Researcher: The target is a response regulator from Bacteria, with this sequence: MAVGDFMKASSKKTKRVSHPSKPTKTKILVIDDDSAVAEMLRNYLGGKRCFVVLSASTGGEGIQQAIEQMPDLILINTRLSDMNGLDVHEHLKQNSGTRAIPVIYISSFSSLRIIEQATKQGAKGFFMKPFTLSNIYTKMASVLQMSQPVH
The starting binder, a minibinder of 79 residues, is the first reference: SLAEAYENGGFEEEAQRIIKELFAAFDELEAKHPGTELIKELDEASIEFINITQDPEAPLEDVLKKYERALELIAELNQ

Predicted structure:
Amino acid sequence: MAVGDFMKASSKKTKRVSHPSKPTKTKILVIDDDSAVAEMLRNYLGGKRCFVVLSASTGGEGIQQAIEQMPDLILINTRLSDMNGLDVHEHLKQNSGTRAIPVIYISSFSSLRIIEQATKQGAKGFFMKPFTLSNIYTKMASVLQMSQPVH
Amino acid sequence: SLAEAYENGGFEEEAQRIIKELFAAFDELEAKHPGTELIKELDEASIEFINITQDPEAPLEDVLKKYERALELIAELNQ
């Protein structure tokens, strides 16, 4: 008698027939020179178990990681130590591999002009600091449902 | 309306429509009143409205209050 056969049969409504039962975690890139913000987001989103959070502390590092890691969504601070976060987004739009990745901005400073520019670039959201993590998560979840790449 | 969309669905789309109208209104009024205190107040009020529309737990009353503040400033700038 094989005990493993019973355990295999009894636990699942899942598509045993041929499903990919191991969901790939959603990859989020955070581009912010404030390491406390990146750590806060990593702890919050990591607790939800469906996310992997990558971080970059400069715009240049962020662009490189976006190309190498192909995240599903990018959070960008509008002000970075080496460049304007809106220019990071423009750079990503020039690369066919990264141009479809949705971008949400997080910012310590803003004006309606900056928000308008981000919107024209195709940003999916814009949050002023201080923000609540739940609001960012809700926006991210909405964007990821609507903007999944299609091939 | 924003209140109807809040109750019946489509809030995000209605909010985005209103935000586009705020961009257009701000461009026009800033050209007429560059650097005035009222235009700075409209900038700030518009940003506060945009922010609150992204808060799923914000009460409708608070969302409408932020919108009404922006509309009051637009009306004052048009006098």
The structures and the outcomes discussed here are all computed predictions; none is a laboratory measurement. The first variant is D27H. Asp27 sits on the binder's helix 2, in a salt bridge with the target's Arg113 but also close to the target's Glu116, which carries the same charge. What does histidine do there?

Modeller: Predicted affinity is higher, so His27 is carried forward into the reference. The salt bridge to Arg113 is gone, and His27 instead hydrogen-bonds to Glu116 and rests against it. A likely reason is charge: aspartate and glutamate repel each other, whereas histidine can pair with glutamate.

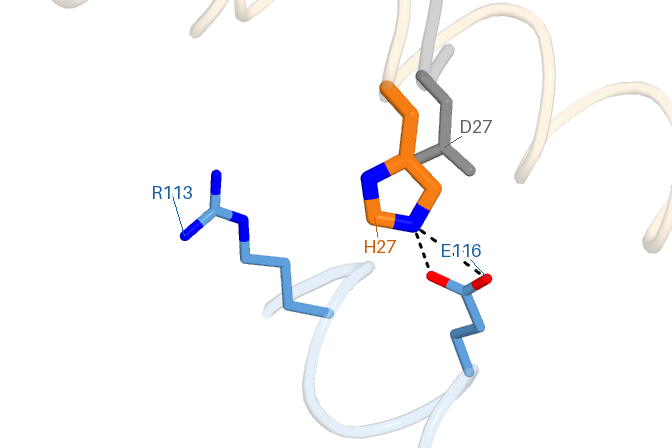
Close-up of D27H beside the target's Arg113 and Glu116, with the old side chain in gray, the new one in orange and the target's residues in blue. Only one of the repeated predictions is pictured each time, with dashes for its possible hydrogen bonds; the text goes by what most predictions agree on, which may be fewer bonds.

Researcher: Next is F26L + D43Y. Phe26, on helix 2, lies against the target's Leu112. Asp43, on helix 3, touches the target's Ser111 and its side chain hydrogen-bonds to the backbone of Leu112. How does the pair fare?

Modeller: It scores far below the reference, which stays unchanged. The model cannot settle on a placement for this binder, so there are no new contacts to read. One plausible factor is that tyrosine lacks aspartate's negative charge and leucine lacks phenylalanine's ring, but the two swaps came together and neither can be blamed alone.

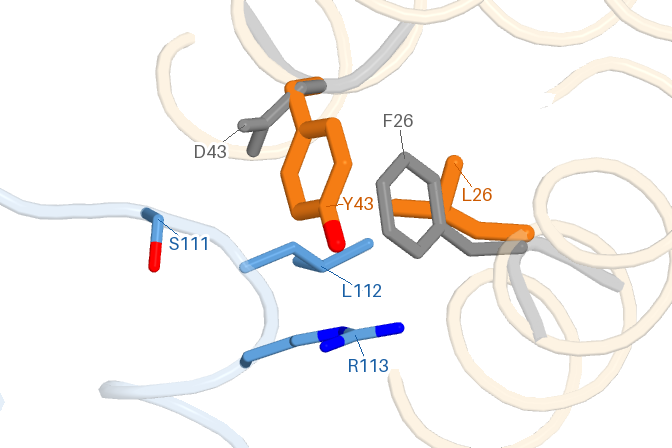
Close-up of F26L + D43Y, laid onto the earlier design's pose, near the target's Ser111, Leu112 and Arg113.

Researcher: The same two positions change again in F26W + D43G. The old contacts are as before: Phe26 on Leu112, Asp43 on Ser111 and the Leu112 backbone. What if the ring is larger and the acid is removed?

Modeller: This is a large predicted loss, and the reference stands. Again no reliable docked arrangement emerges. Glycine has no side chain with which to replace aspartate's hydrogen bond, which may contribute. Tryptophan keeps an aromatic group at position 26 but is bulkier, and its separate effect is unknown.

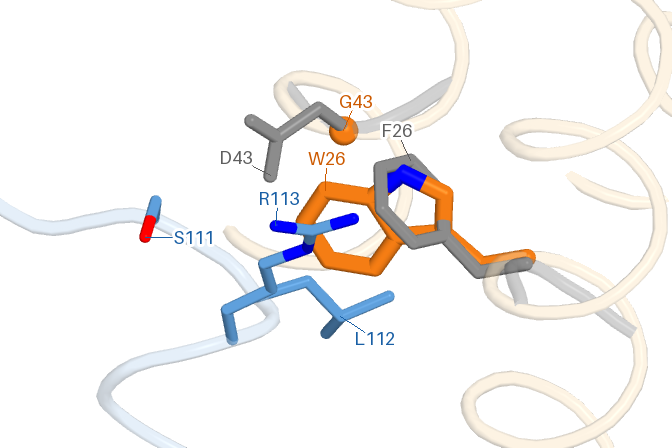
Close-up of F26W + D43G, laid onto the earlier design's pose, near the target's Ser111, Leu112 and Arg113.

Researcher: Then comes E7K + F23I + S46I. Glu7, on helix 1, has no steady contact with the target. Phe23, on helix 2, reaches the target's Leu112, Ile115, Glu116 and Thr119, and Ser46, on helix 3, sits against Leu112. What is the result?

Modeller: The triple is predicted to impair binding severely, so none of it is kept. The binder's position on the target becomes uncertain. Isoleucine is greasy but has no aromatic ring, so it may fill the space around Phe23 less well. Since Ser46 also becomes much bulkier, the cause remains shared.

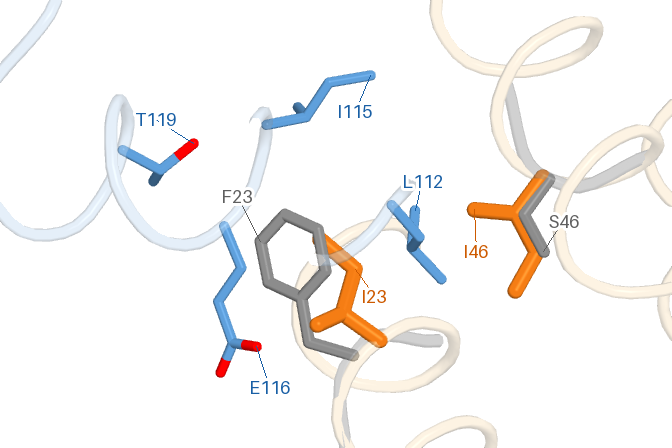
Close-up of F23I + S46I, laid onto the earlier design's pose, with the target's Leu112, Ile115, Glu116 and Thr119.

Researcher: Consider F23L + I50K. Phe23 has the broad contact just described, while Ile50, on helix 3, packs against the target's Ile115. Does this combination hold?

Modeller: Predicted affinity is much lower, and the reference does not change. No dependable pose is found. Lysine puts a positive charge where a greasy side chain met Ile115, a probable mismatch. Leucine is also smaller than phenylalanine, so this variant cannot separate the two effects.

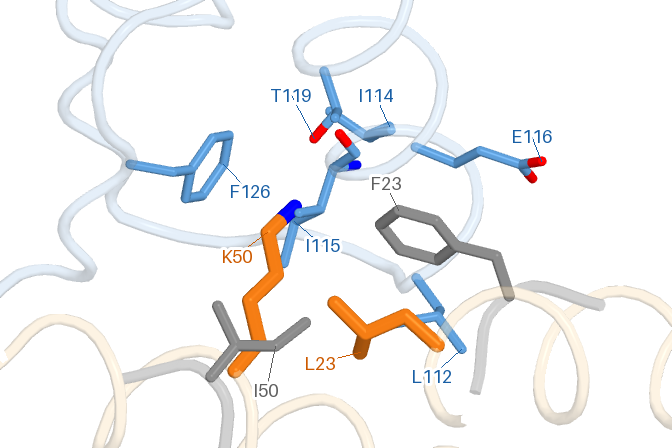
Close-up of F23L + I50K, laid onto the earlier design's pose, around the target's Leu112, Ile114, Ile115, Glu116, Thr119 and Phe126.

Researcher: The next variant is S46M + N51E, both on helix 3. Ser46 touches Leu112. Asn51 lies against the target's Met128 and its side chain hydrogen-bonds to that residue's backbone. What happens with a longer residue at 46 and an acid at 51?

Modeller: There is a plain predicted loss, and the reference is retained. Met46 still meets Leu112 and Glu51 still meets Met128, but the hydrogen bond to the Met128 backbone disappears. The pose also shifts: Asp43 gives up Ser111 and its hydrogen bond to the Leu112 backbone, and both Asp43 and Ile47 now rest on Leu112. The lost hydrogen bonds probably matter, though the blame cannot be divided between the swaps.

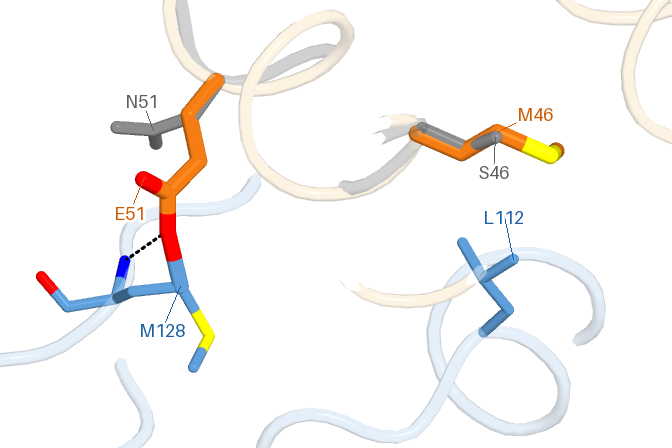
Close-up of S46M + N51E, with the old binder laid onto the new pose, beside the target's Leu112 and Met128.

Researcher: Now F23V + F26L + I47V. The two phenylalanines have the contacts already given, and Ile47, on helix 3, packs against the target's Ser111, Ile115 and Met128. All three side chains remain nonpolar. Is that enough?

Modeller: The variant scores far below the reference, which stays as it was. The predicted placement is not trustworthy. Every swap removes bulk, so the likely problem is a less well filled greasy contact. Which position costs most is not resolved.

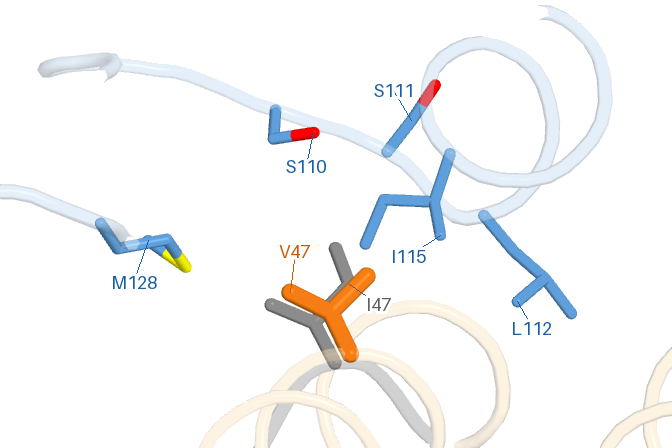
Close-up of I47V near the target's Ser110, Ser111, Leu112, Ile115 and Met128.

Researcher: How about E12F + E30A + I47M? On helix 2, Glu12 forms a salt bridge with the target's Lys139 and Glu30 forms one with Arg113. Ile47 has the contacts just listed.

Modeller: A large loss is predicted, and nothing is carried forward. The model gives no firm pose. Neither phenylalanine nor alanine can form a salt bridge, so losing two charge pairs is a reasonable partial explanation. Methionine at 47 changes at the same time, so its share is unknown.

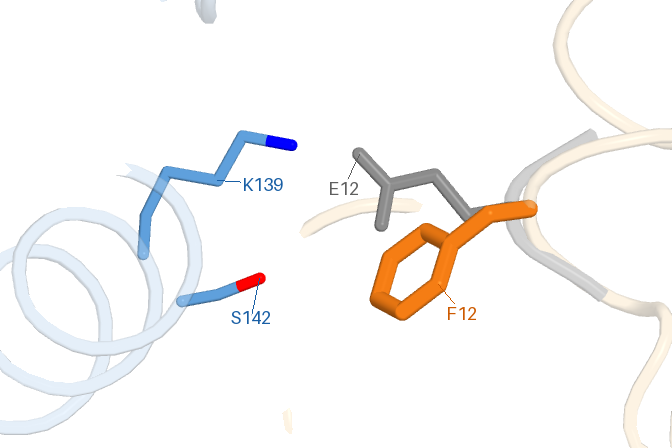
Close-up of E12F, laid onto the earlier design's pose, with the target's Lys139 and Ser142.

Researcher: Next is I47S + Q54W + P56N. Ile47 is as before. Gln54, at helix 3, touches the target's Phe126 and Phe127 and its side chain hydrogen-bonds to the Phe126 backbone. Pro56, in the following loop, lies against the target's Asn135. What do the predictions say?

Modeller: The triple is predicted to impair binding, though less drastically than the variant before it, and the reference holds. Ser47 gains a hydrogen bond to the Leu112 backbone but loses the greasy packing. Trp54 touches Phe126 without the old hydrogen bond. Asn56 makes a backbone hydrogen bond to Asn135 and meets Thr138, while the binder's Glu57 gains a hydrogen bond to Ser134. The new polar contacts apparently do not repay what is lost at 47 and 54, taken together.

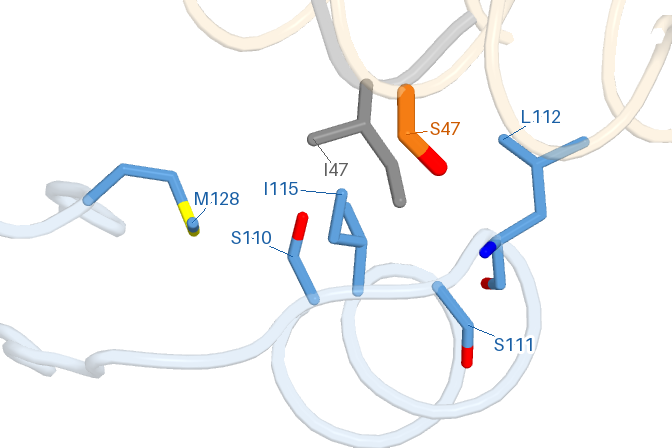
Close-up of I47S near the target's Ser110, Ser111, Leu112, Ile115 and Met128.

Researcher: What about F23M + Q54G? Phe23 covers Leu112, Ile115, Glu116 and Thr119, and Gln54 has the Phe126 and Phe127 contacts.

Modeller: Predicted affinity drops sharply, leaving the reference in place. The binder has no well-defined docked position. Glycine cannot replace glutamine's side-chain hydrogen bond, and methionine has no ring. Either loss could contribute, and they are not tested apart.

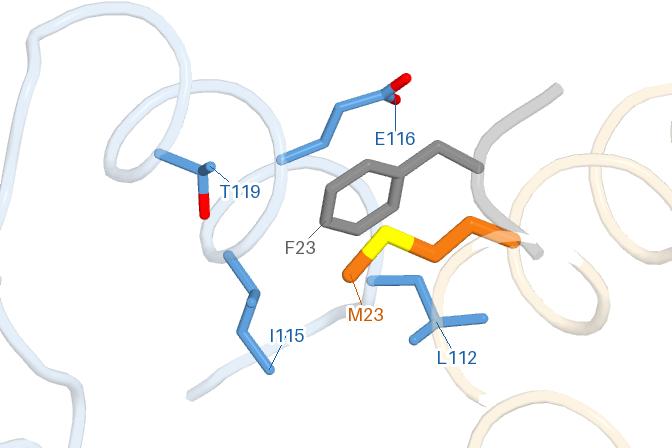
Close-up of F23M with the target's Leu112, Ile115, Glu116 and Thr119.

Researcher: The following variant is E12D + D43Y + Q54F. The old residues supply the Lys139 salt bridge, the hydrogen bond to the Leu112 backbone and the hydrogen bond to the Phe126 backbone. What is the effect?

Modeller: The predicted loss is large, and all three swaps are dropped. No believable arrangement results. Asp12 keeps the negative charge on a shorter side chain, whereas Phe54 cannot make glutamine's side-chain hydrogen bond. That lost polarity is a possible factor, but the triple does not identify a single cause.

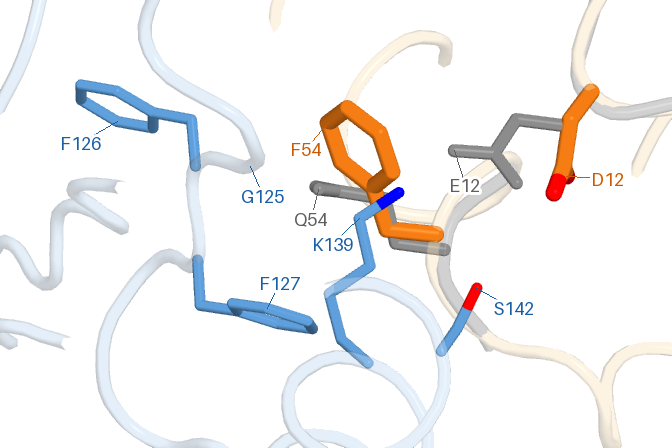
Close-up of E12D + Q54F, laid onto the earlier design's pose, with the target's Gly125, Phe126, Phe127, Lys139 and Ser142.

Researcher: Consider S46F + I47M, neighbors on helix 3. Ser46 touches Leu112, and Ile47 packs on Ser111, Ile115 and Met128. Does adding size here help?

Modeller: It is predicted to weaken binding greatly, and the reference remains. Here the contacts can be read: Phe46 still meets Leu112, and Met47 touches Ser111, Leu112 and Met128 but not Ile115. Asp43 moves onto Leu112, losing Ser111 and its hydrogen bond to the Leu112 backbone. The extra bulk may disturb Asp43, although these contacts alone hardly explain so large a drop.

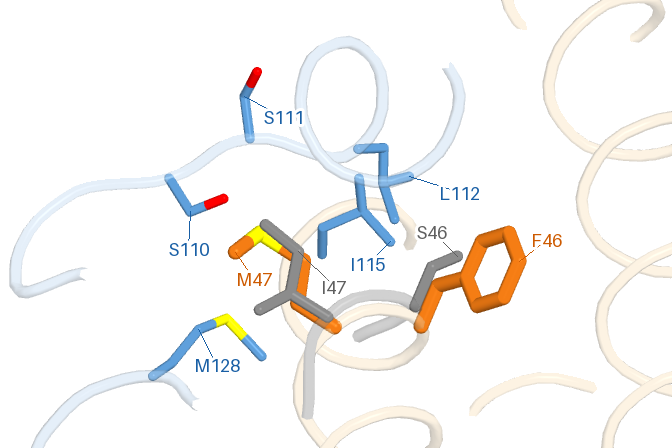
Close-up of S46F + I47M around the target's Ser110, Ser111, Leu112, Ile115 and Met128.

Researcher: D43E + N51L comes next. Asp43 touches Ser111 and hydrogen-bonds to the Leu112 backbone. Asn51 packs on Met128 and hydrogen-bonds to its backbone. How does this pair compare?

Modeller: It scores above the reference, so Glu43 and Leu51 join His27 in it. Glu43 keeps the hydrogen bond to the Leu112 backbone and now rests on Leu112 rather than Ser111. Leu51 packs on Met128 without the old hydrogen bond, and Ile47 also gains Leu112. Leucine's greasy side chain plausibly suits Met128, but the gain belongs to the pair.

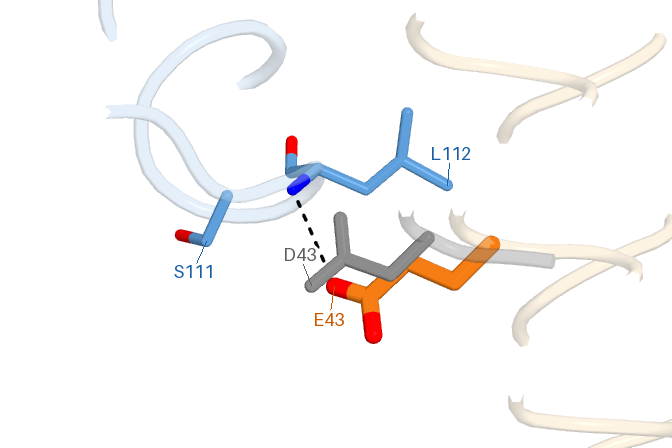
Close-up of D43E beside the target's Ser111 and Leu112.

Researcher: Then D55N + P56A + K65A. In the loop, Asp55 hydrogen-bonds to the target's Asn135, and Pro56 lies against Asn135 and Thr138. Lys65, on helix 4, has no steady target contact. What changes?

Modeller: There is a predicted gain, and all three swaps are carried forward. Asn55 keeps the hydrogen bond to Asn135. Ala56 adds one from its own backbone to Asn135 and still meets Thr138. Glu57 gains a hydrogen bond to Ser134, while Ala65 stays free of the target. Replacing proline, whose ring restricts the backbone, may permit the new hydrogen bond, but the three effects are not separated.

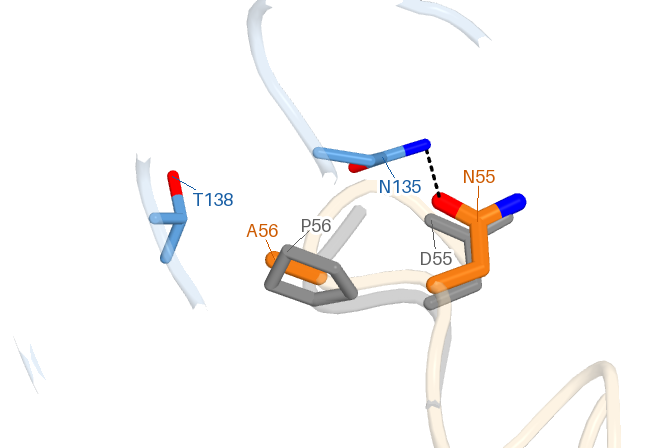
Close-up of D55N + P56A with the target's Asn135 and Thr138.

Researcher: The next variant is K20L + S46A. Lys20, on helix 2, has no steady target contact, and Ser46 sits against Leu112. Where does it land?

Modeller: Predicted affinity rises, and Leu20 and Ala46 enter the reference. Leu20 makes only a marginal contact with the target's Thr119, while Ala46 still packs on Leu112. A small nonpolar residue may suit that spot better than polar serine. The contacts change too little to explain the gain fully.

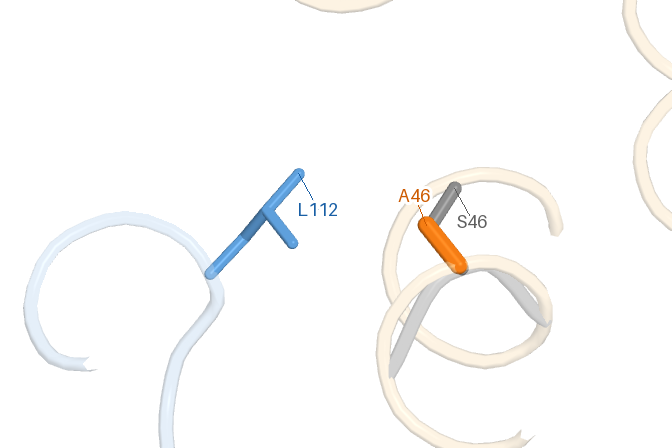
Close-up of S46A, with the old binder laid onto the new pose, beside the target's Leu112.

Researcher: Now G10H + A56P + E57D. Gly10, in a loop, has no steady target contact. Ala56 has its backbone hydrogen bond to Asn135 and its contact with Thr138, and Glu57 hydrogen-bonds to Ser134. What follows?

Modeller: The variant falls below the reference in predicted affinity, so the reference keeps Gly10, Ala56 and Glu57. Pro56 touches Asn135 and Thr138 but loses the backbone hydrogen bond. Asp57 loses Ser134 and only grazes Asn135, perhaps because its side chain is shorter. His10 finds no steady contact. The pose also shifts, and Glu12 loses its salt bridge with Lys139, so no one swap explains the result.

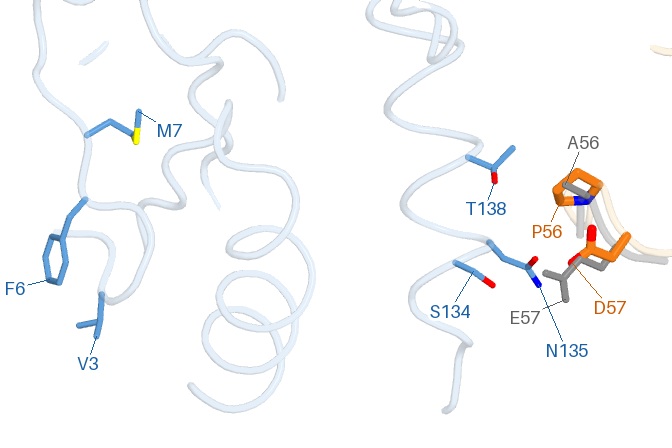
Close-up of A56P + E57D around the target's Val3, Phe6, Met7, Ser134, Asn135 and Thr138.

Researcher: What about F11M + H27Q + E43L? Phe11, on helix 2, has no steady target contact. His27 hydrogen-bonds to and packs on Glu116, and Glu43 does the same with Leu112, through its backbone in the case of the hydrogen bond.

Modeller: A severe loss is predicted, and the reference is unchanged. The docked pose is no longer dependable. Leucine cannot replace glutamate's side-chain hydrogen bond, which is a likely contributor. The parts played by Met11 and Gln27 remain open.

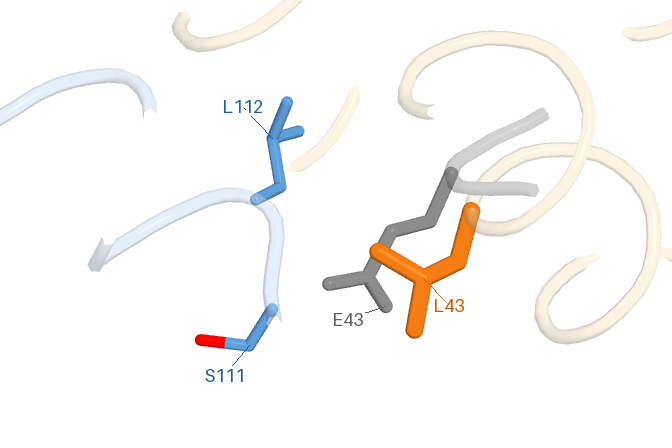
Close-up of E43L beside the target's Ser111 and Leu112.

Researcher: Y6K is a single swap on helix 1, where Tyr6 has no steady contact with the target. Does lysine matter there?

Modeller: Predicted affinity is essentially unchanged, so Tyr6 stays. Lys6 makes no steady contact either, which fits the flat result. Ala56 loses its contact with Thr138, without a clear predicted cost.

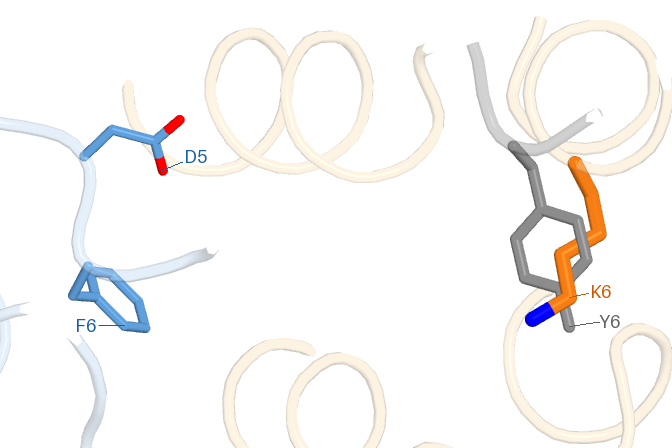
Close-up of Y6K near the target's Asp5 and Phe6.

Researcher: Which design is best overall, and what does it contain?

Modeller: The best is the reference carrying K20L + D27H + D43E + S46A + N51L + D55N + P56A + K65A. Its predicted affinity is far higher than that of the starting binder, and its modelled interface is confident.
Best design: SLAEAYENGGFEEEAQRIILELFAAFHELEAKHPGTELIKELEEAAIEFILITQNAEAPLEDVLAKYERALELIAELNQ

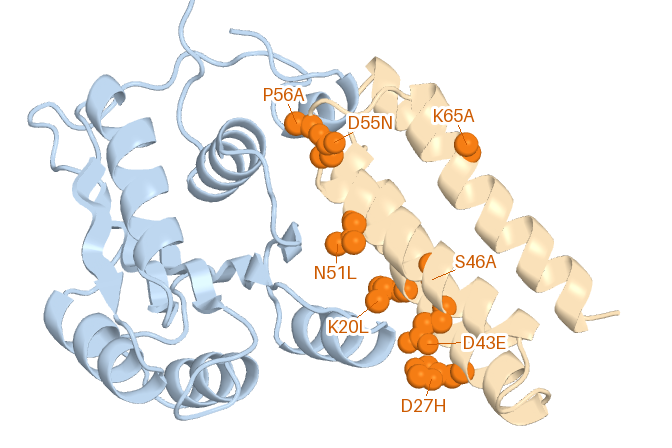
The whole final complex, with the target in pale blue, the binder in pale orange and the side chains that differ from the start as orange spheres.

Researcher: What does this target want from a binder?

Modeller: The predictions favor a greasy core on the target's Leu112, Ile115 and Met128, framed by polar contacts. In the binder, Phe23, Phe26, Ile47 and Ile50 supply much of that core. Every variant altering them loses, but always in combination, so keeping them is prudent rather than proven essential. Position 46 appears to favor something small: alanine appears in a gain, while isoleucine, methionine and phenylalanine appear only in losses. At 51, leucine is favored within its pair, and glutamate is not within its own.

Around the core, position 43 favors an acid that can hydrogen-bond to the Leu112 backbone; tyrosine, glycine and leucine all occur in losing variants. Histidine at 27 has the clearest support, because D27H is tested alone: it avoids placing a negative charge beside Glu116. Glu12 pairs with Lys139, and Gln54 reaches the Phe126 backbone; both are best kept, with the same caution about combined swaps. In the loop, Asn55, Ala56 and Glu57 together offer hydrogen bonds to Asn135 and Ser134, and proline at 56 looks less favorable. What to avoid, then, is trimming the core, burying a charge against Ile115, crowding position 46 or giving up the polar contacts at the edge.